# A minibinder against nucleoid-associated protein TBR22_10830

The target is nucleoid-associated protein TBR22_10830 from Acidobacteriota.

Target sequence: MTKADQTGIPKAEGRMTKADEVQMNIQKMMQQAQQMQEKMQRQMAETVIEATAGGGLVSVKVNGAKQLLAITLDPEAVNKDDVEMLQDAILAAVQDAQRKADEKMNSTMSGMLGGLKLPGM

Starting binder sequence: SNIEKKRQKQIKKLKRQLKALKRHAKKLERQLEELKKQGKTDSSEYGELEENLAINKFFQEVHEQFIEGLEEGMDVDKLLEQADKIYNPQ

Folding the sequences together gives this model.
Amino acid sequence: MTKADQTGIPKAEGRMTKADEVQMNIQKMMQQAQQMQEKMQRQMAETVIEATAGGGLVSVKVNGAKQLLAITLDPEAVNKDDVEMLQDAILAAVQDAQRKADEKMNSTMSGMLGGLKLPGM
Amino acid sequence: SNIEKKRQKQIKKLKRQLKALKRHAKKLERQLEELKKQGKTDSSEYGELEENLAINKFFQEVHEQFIEGLEEGMDVDKLLEQADKIYNPQ
């Protein structure tokens, strides 16, 4: 009871096992992962991807989150007697823009991890 | 036991992944050094590679902590649940 060893070891150190240190580090890493996801989502929202269809007469822009930002039509694409052709061109451009957004996300992940799939992914 | 086999399987998987992460980090470091020799440290490409390396290093640390936790005998299922939150935040 009077030994300096007991007095020299704070109760907080007696509760800081190796497992406790690992658990504390894991909690910090969970916070960091949340911040990294938020940053990546902002960066993807700022990325603009463009695609065209109908021989270039229809252009669309999406962001990296696949949100539609703009549709641009050349007046030559507008023919009231063939609305289906315009609809098909718009759909094709949107689908192509969304595919490019997915490729951008995959390229970003590959650049970070070299194609490695992480636990839980 | 079943739990101990699960633990060893996860340790082996994480160690293999950590080795792959380290190998990729060396590739990123070589690419950064090459751009530095070209005087392109202000380029967007250089900035992207720096960010990729930083994220790679973060996941190396995550792998090291989970490996250590498993080797210390921490609850396997609890650690796997926490790993899921790190790799799939929110």
């Amino acid at each position: 009871m009077t030994k300096a060893d007991q007095t020299g070891i704070p109760k907080a150190e007696g509760r800081m096992t190796k497992a406790d240190e690992v658990q504390m580090n894991i909690q910090k890493m969970m916070q960091q992962a949340q911040q990294m996801q938020e940053k990546m989502q902002r960066q993807m929202a700022e990325t603009v991807i463009e695609a065209t269809a109908g021989g270039g007469l229809v252009s669309v822009k999406v962001n990296g989150a696949k949100q539609l930002l703009a549709i641009t039509l050349d007046p030559e694409a507008v023919n009231k007697d063939d609305v289906e052709m315009l609809q098909d061109a718009i759909l094709a451009a949107v689908q192509d823009a969304q595919r490019k957004a997915d490729e951008k996300m995959n390229s970003t992940m590959s650049g970070m991890l070299g194609g490695l799939k992480l636990p839980g992914m | 036991s079943n739990i101990e086999k699960k633990r060893q399987k996860q340790i082996k998987k994480l160690k293999r992944q950590l080795k792959a992460l380290k190998r990729h980090a060396k590739k990123l470091e070589r690419q950064l050094e090459e751009l530095k020799k070209q005087g392109k440290t202000d380029s967007s490409e250089y900035g992207e590679l720096e960010e990729n390396l930083a994220i790679n290093k973060f996941f190396q640390e995550v792998h090291e902590q989970f490996i250590e936790g498993l080797e210390e005998g921490m609850d396997v299922d609890k650690l796997l649940e926490q790993a899921d939150k790190i790799y799939n935040p929110q």

All structures and effects described here come from computation, and none has been measured by experiment.

1. The predicted affinity for the binder edit N56A is severely compromised. Asn56, in the binder's second helix, only grazes target Met112, yet with alanine the complex can no longer be modelled reliably. Such a light contact does not explain so large an effect, though the amide may have a polar role that a methyl group cannot fill. The starting sequence remains the working design.

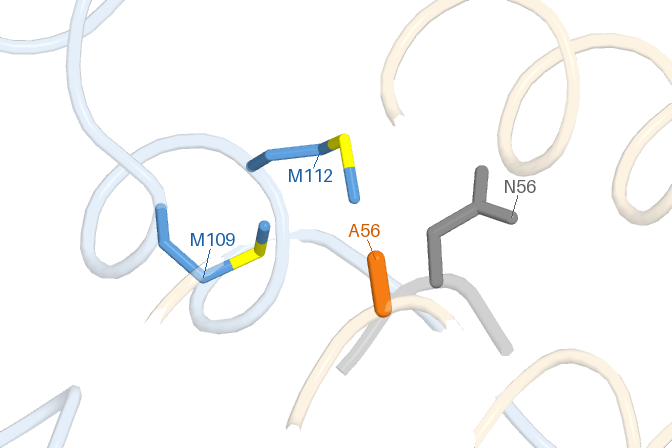
N56A near target Met109 and Met112, with the old side chain in gray, the new one in orange and target residues in blue. These views use one predicted model apiece and draw its polar contacts as dashes; the description keeps to bonds found in a majority of the models.

2. N88R is a large predicted loss for binding. Asn88, in the loop at the binder's C-terminal end, hydrogen-bonds to the backbone of target Gly120. The arginine variant has no dependable placement on the target, so its contacts cannot be read. A long, charged side chain may be a poor substitute for a short amide this close to the target's backbone. Asn88 stays.

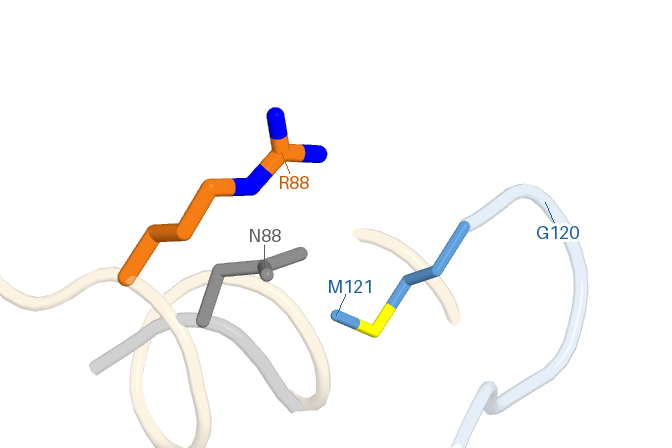
N88R beside target Gly120 and Met121.

3. The V62A variant should bind the target more tightly than the working design. Val62, in the second helix, rests against target Met29, which alanine only brushes. Binder Asn52 also loses its hydrogen bond to the backbone of target Gly111, and binder Tyr87 loses contact with target Pro119. These losses do not account for a gain, but a smaller side chain may let the helix settle more comfortably around Met29. V62A is carried forward.

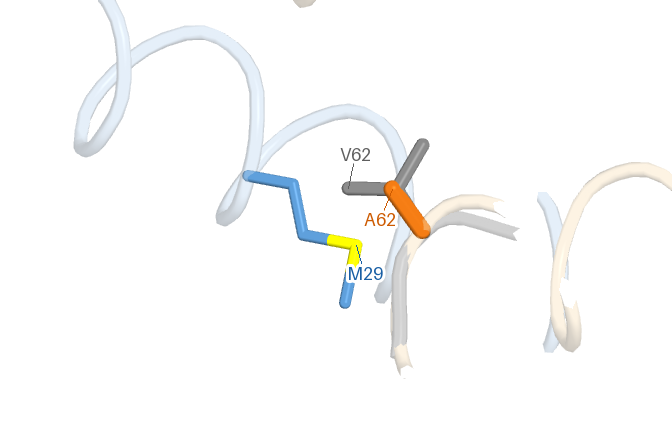
V62A next to target Met29.

4. L28H+E68D likely leaves complex formation unaffected. At position 28 in the first helix, histidine skims target Gly111 and Met112 as leucine does. In the second helix, Glu68 lies against target Lys18 and Val22, whereas the shorter aspartate gives up Val22 and forms a salt bridge with Lys18. Binder Gln17 also gains a hydrogen bond to the backbone of target Lys117. The polar gains may simply offset the lost packing, and neither edit is kept.

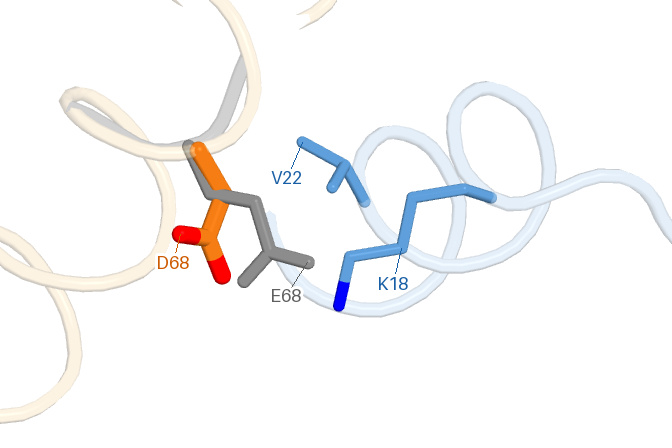
E68D with target Lys18 and Val22.

5. The predicted affinity for I55V+E72L is improved. Both positions are in the second helix. Valine keeps the contacts that Ile55 makes with target Met36 and Met112, while leucine extends those of Glu72 from target Lys18 to Ala19 as well. Binder Tyr87 regains target Pro119, and binder Glu68 loses its contact with Lys18. Leucine plausibly suits the hydrocarbon stem of the lysine and the neighboring alanine, but the contributions of the two edits cannot be separated. Both enter the working design.

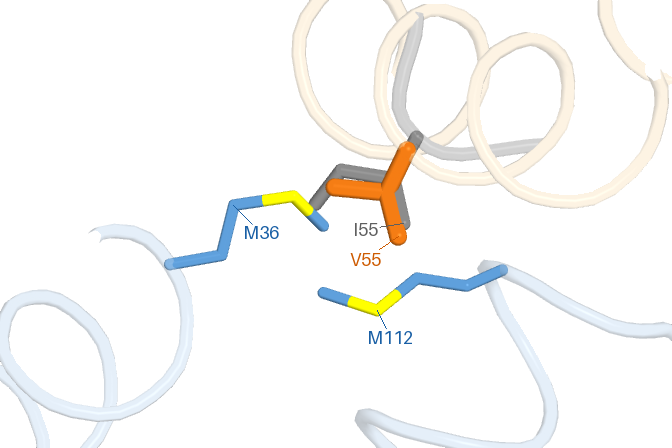
I55V with target Met36 and Met112.

6. Q65F+D84R is a predicted loss for binding. Gln65, in the second helix, lies against target Asn25 and hydrogen-bonds to it. Phenylalanine touches both Asn25 and target Met29 but cannot make that bond. In the third helix, Asp84 is at the fringe of target Gly120 and Met121, and arginine only grazes Gly120. The missing hydrogen bond is the more obvious suspect, although this variant alone cannot assign the cause. The pair is dropped.

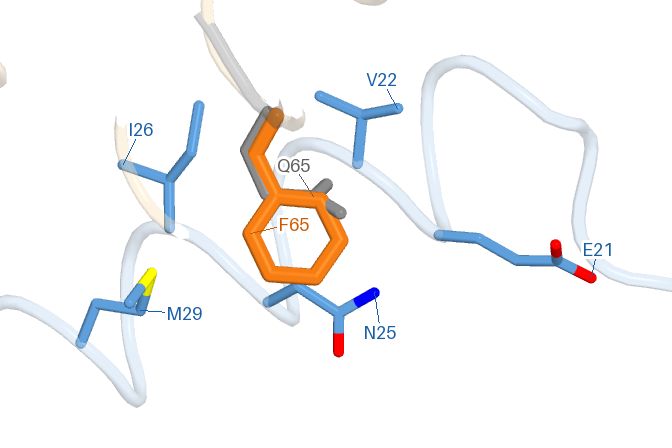
Q65F among target Glu21, Val22, Asn25, Ile26 and Met29.

7. The K9R variant should bind the target about as well as the working design. Position 9, early in the first helix, makes no lasting contact with the target as either lysine or arginine. A swap that preserves charge away from the interface has little to act on, and Lys9 stays.

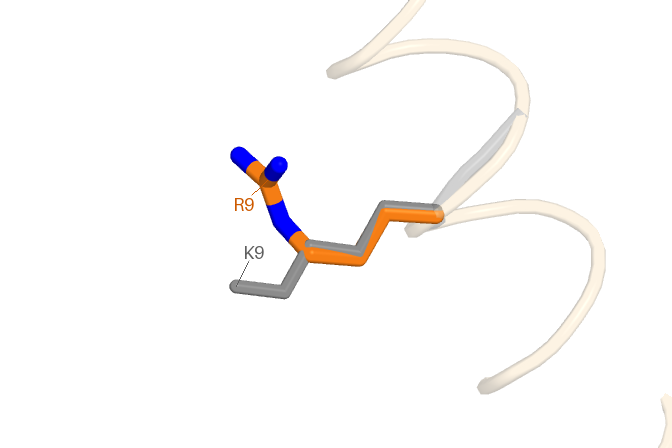
K9R, with no target residue close enough to be drawn.

8. Q65F+Y87R likely disfavors complex formation. Phe65 again trades the hydrogen bond to target Asn25 for contact with Met29. In the third helix, Tyr87 lies against target Leu118 and Pro119, and arginine here keeps only Leu118. Q65F is common to this variant and variant 6, which strengthens the suspicion that Asn25 needs a polar partner. Neither edit is adopted.

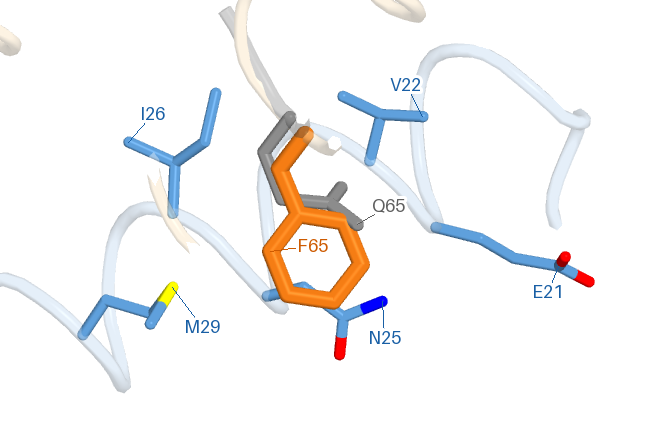
Q65F, here paired with Y87R, near target Val22, Asn25, Ile26 and Met29.

9. The predicted affinity for F58W is essentially unaltered. Phe58, in the second helix, covers a patch of target helix formed by Met29, Gln32, Ala33 and Met36. Tryptophan covers the same patch and adds a hydrogen bond to Gln32. Elsewhere, binder Glu68 and Asn88 pick up contacts with target Lys18 and Gly120, respectively, but binder Glu51 loses its salt bridge to target Lys39 and binder Ile86 loses target Ala33. The site appears to accept a larger ring without net benefit, so Phe58 stays.

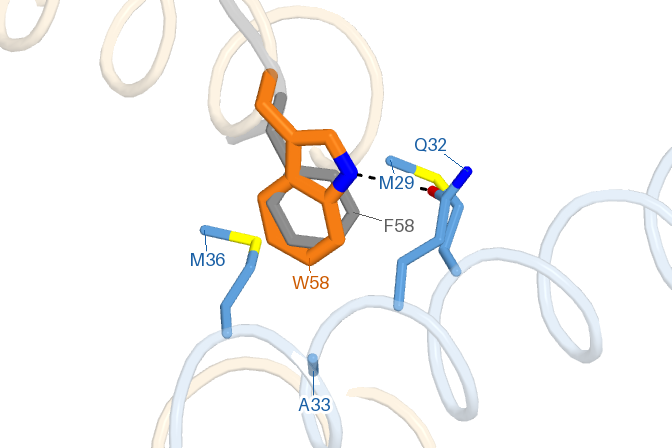
F58W against target Met29, Gln32, Ala33 and Met36.

10. D84R+Y87R is a predicted gain for binding. Arg87 keeps the tyrosine's contacts with target Leu118 and Pro119, reaches Met121 and hydrogen-bonds to the backbone of Pro119. Arginine suits such a loop because its stem can lie along hydrophobic side chains while its tip donates to a carbonyl. Arg84 has no steady contact, so any contribution from it is probably indirect. Binder Phe59 also reaches target Met121, binder Asn88 bonds to target Gln37, and binder Pro89 meets target Gln34. Each edit fared worse when paired with Q65F, which further implicates the phenylalanine. Both arginines are carried forward.

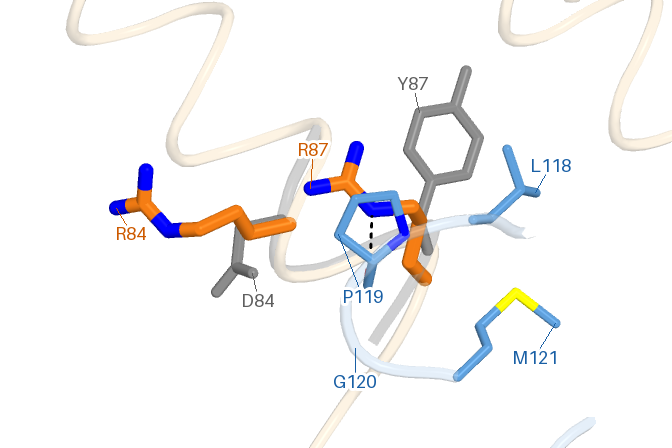
Y87R and D84R beside target Leu118, Pro119, Gly120 and Met121.

11. The I86D variant should bind the target less tightly than the working design. Ile86, in the third helix, nestles against target Met29, Met30 and Ala33. Aspartate leaves this hydrophobic patch and hydrogen-bonds to target Gln27 as the binder shifts. Binder Leu79, Ala83 and Arg87 find new contacts, while binder Glu61 loses target Met29 and binder Gln82 loses target Gln23 and Ile26. A carboxylate seems ill suited to the methionine surface, and Ile86 is retained.

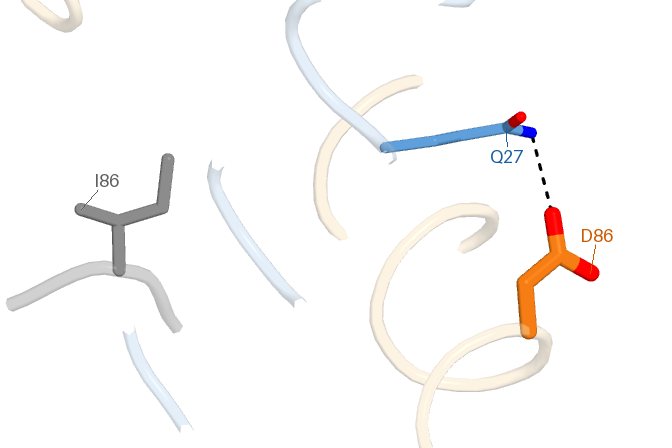
I86D with target Gln27, the old binder laid onto the new pose.

12. E51F likely disfavors complex formation. Glu51, in the second helix, forms a salt bridge with target Lys39. Phenylalanine replaces it with packing against Lys39 and target Met40 and Met112. The broader contact apparently does not make up for the charge pairing, and Glu51 is kept.

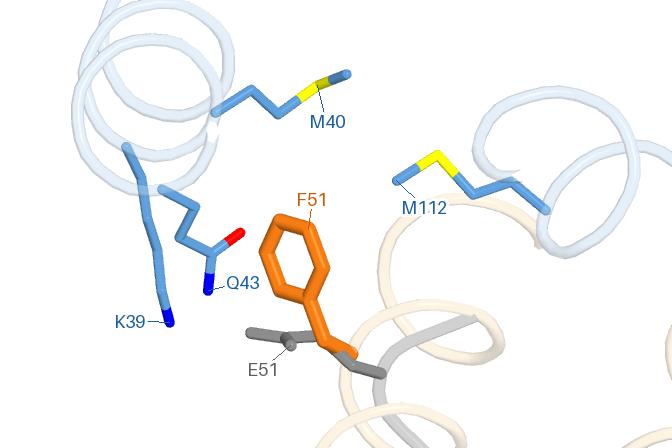
E51F among target Lys39, Met40, Gln43 and Met112.

13. The predicted affinity for L28N is compromised. Leu28 lightly touches target Gly111 and Met112, while asparagine brushes only Gly111, and binder Asn88 loses its hydrogen bond to target Gln37. Histidine was tolerated here in variant 4, so polarity alone is an unlikely cause. Asparagine may offer too little bulk or support the helix poorly, but the faint contacts do not settle this. Leu28 stays.

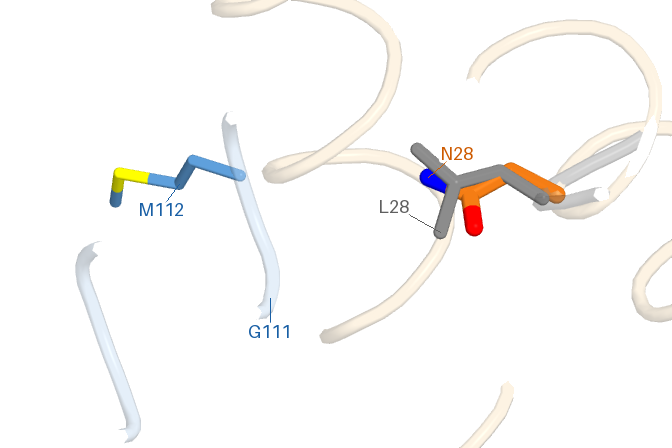
L28N near target Gly111 and Met112.

14. Q65E is predicted to be binding-neutral. Like glutamine in the current working design, glutamate hydrogen-bonds to target Asn25 and lies against Asn25 and Met29, although binder Glu61 loses its own contact with Met29. Set beside the Q65F variants, this suggests that the hydrogen bond matters more here than charge. The edit is not taken up.

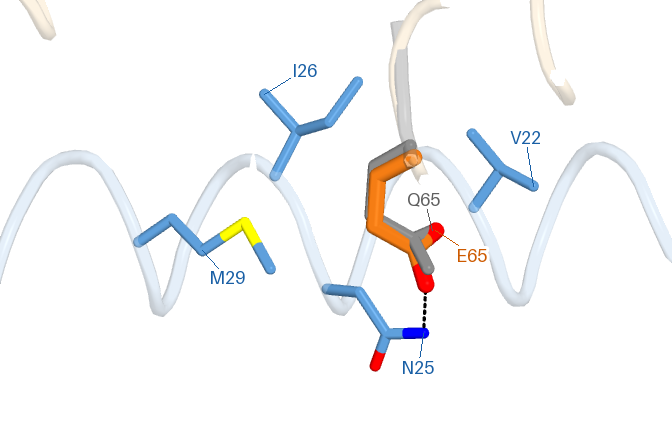
Q65E with target Val22, Asn25, Ile26 and Met29.

15. The F58L variant should bind the target far less tightly than the working design. Leucine retains target Gln32 but loses the ring's contacts with Met29, Ala33 and Met36. The effect spreads, as binder Ile86 loses Met29 and binder Gln82 and Asn88 lose their hydrogen bonds to target Gln23 and Gln37. Since tryptophan was tolerated, this patch seems to need a broad aromatic face, and hydrophobicity alone is not enough. Phe58 is retained.

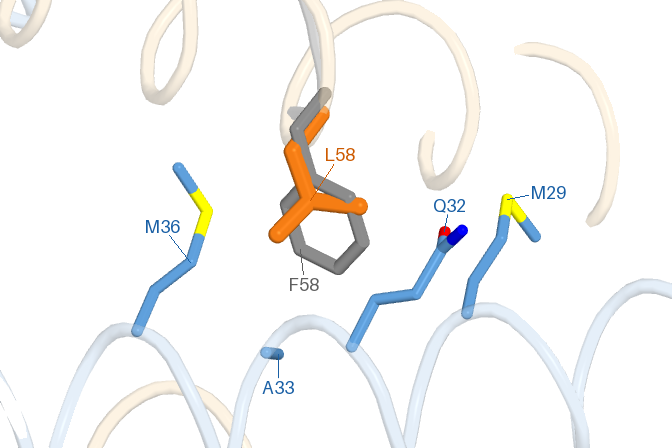
F58L facing target Met29, Gln32, Ala33 and Met36.

16. H24L+G69W likely disfavors complex formation strongly. His24, in the first helix, hydrogen-bonds to the backbone of target Ser110, Gly111 and Gly114 and rests against Leu113 and Gly114. Gly69, in the second helix, just grazes target Val22. No trustworthy complex emerges for the variant. Leucine cannot make the histidine's bonds, and tryptophan may crowd Val22, so either edit or both could be responsible. Both are discarded.

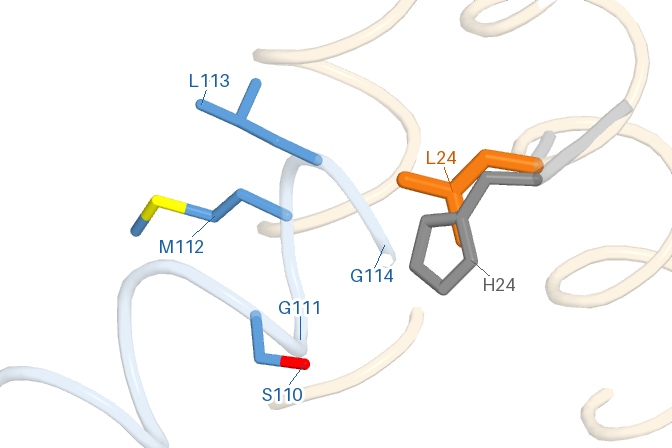
H24L beside target Ser110 through Gly114, the variant laid onto the earlier design's pose.

17. The predicted affinity for R87L is compromised. Leucine keeps target Met121 but loses the arginine's contacts with Leu118 and Pro119, including the backbone hydrogen bond. Binder Gln65, Leu79 and Ile86 gain contacts along the target helix, while binder Gln82 and Lys85 lose some. This single edit supports a direct role for Arg87, probably through its reach and polar tip, and the arginine stays.

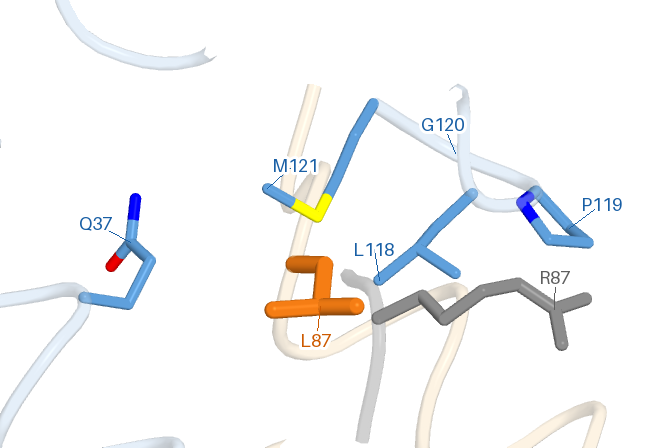
R87L with target Gln37 and Leu118 through Met121.

The best design overall is variant 10, which carries I55V+V62A+E72L+D84R+Y87R. Its interface is modelled with confidence, and it is predicted to bind far better than the starting design.

Final binder sequence: SNIEKKRQKQIKKLKRQLKALKRHAKKLERQLEELKKQGKTDSSEYGELEENLAVNKFFQEAHEQFIEGLELGMDVDKLLEQARKIRNPQ

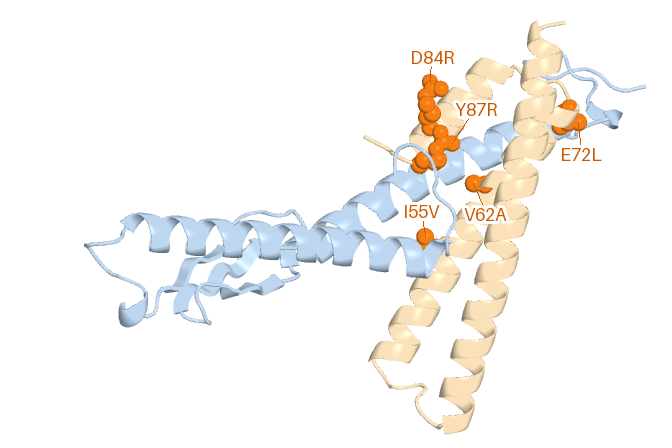
The final complex, with the target in pale blue, the binder in pale orange and the side chains that differ from the start as orange spheres.

Along the target's helix from Lys18 to Lys39, the predictions favor hydrophobic cover with polar partners at the edges. The methionine-rich center calls for an aromatic ring at binder position 58 and a nonpolar side chain such as isoleucine at 86, with alanine preferred to valine at 62. Val55 and Leu72 are favored as a pair. Target Asn25 appears to want a hydrogen-bonding glutamine or glutamate at binder position 65, and target Lys39 is better served by glutamate than by phenylalanine at 51.

At the target's C-terminal end, the predictions favor side chains that can bond to exposed backbone. In the final model, binder His24 engages target Ser110, Gly111 and Gly114, binder Asn56 engages target Met112, and binder Arg87 engages target Pro119. Nearby, binder Asn88 bonds to target Gln37 and is best left short and polar.

The predictions argue against trading these polar groups for hydrophobic ones, shrinking the ring at 58, placing an acid at 86 or putting asparagine at 28. Bulk at 69 is suspect, though it is never tested alone. A light contact does not make a position safe to edit, and added contact does not by itself improve predicted binding.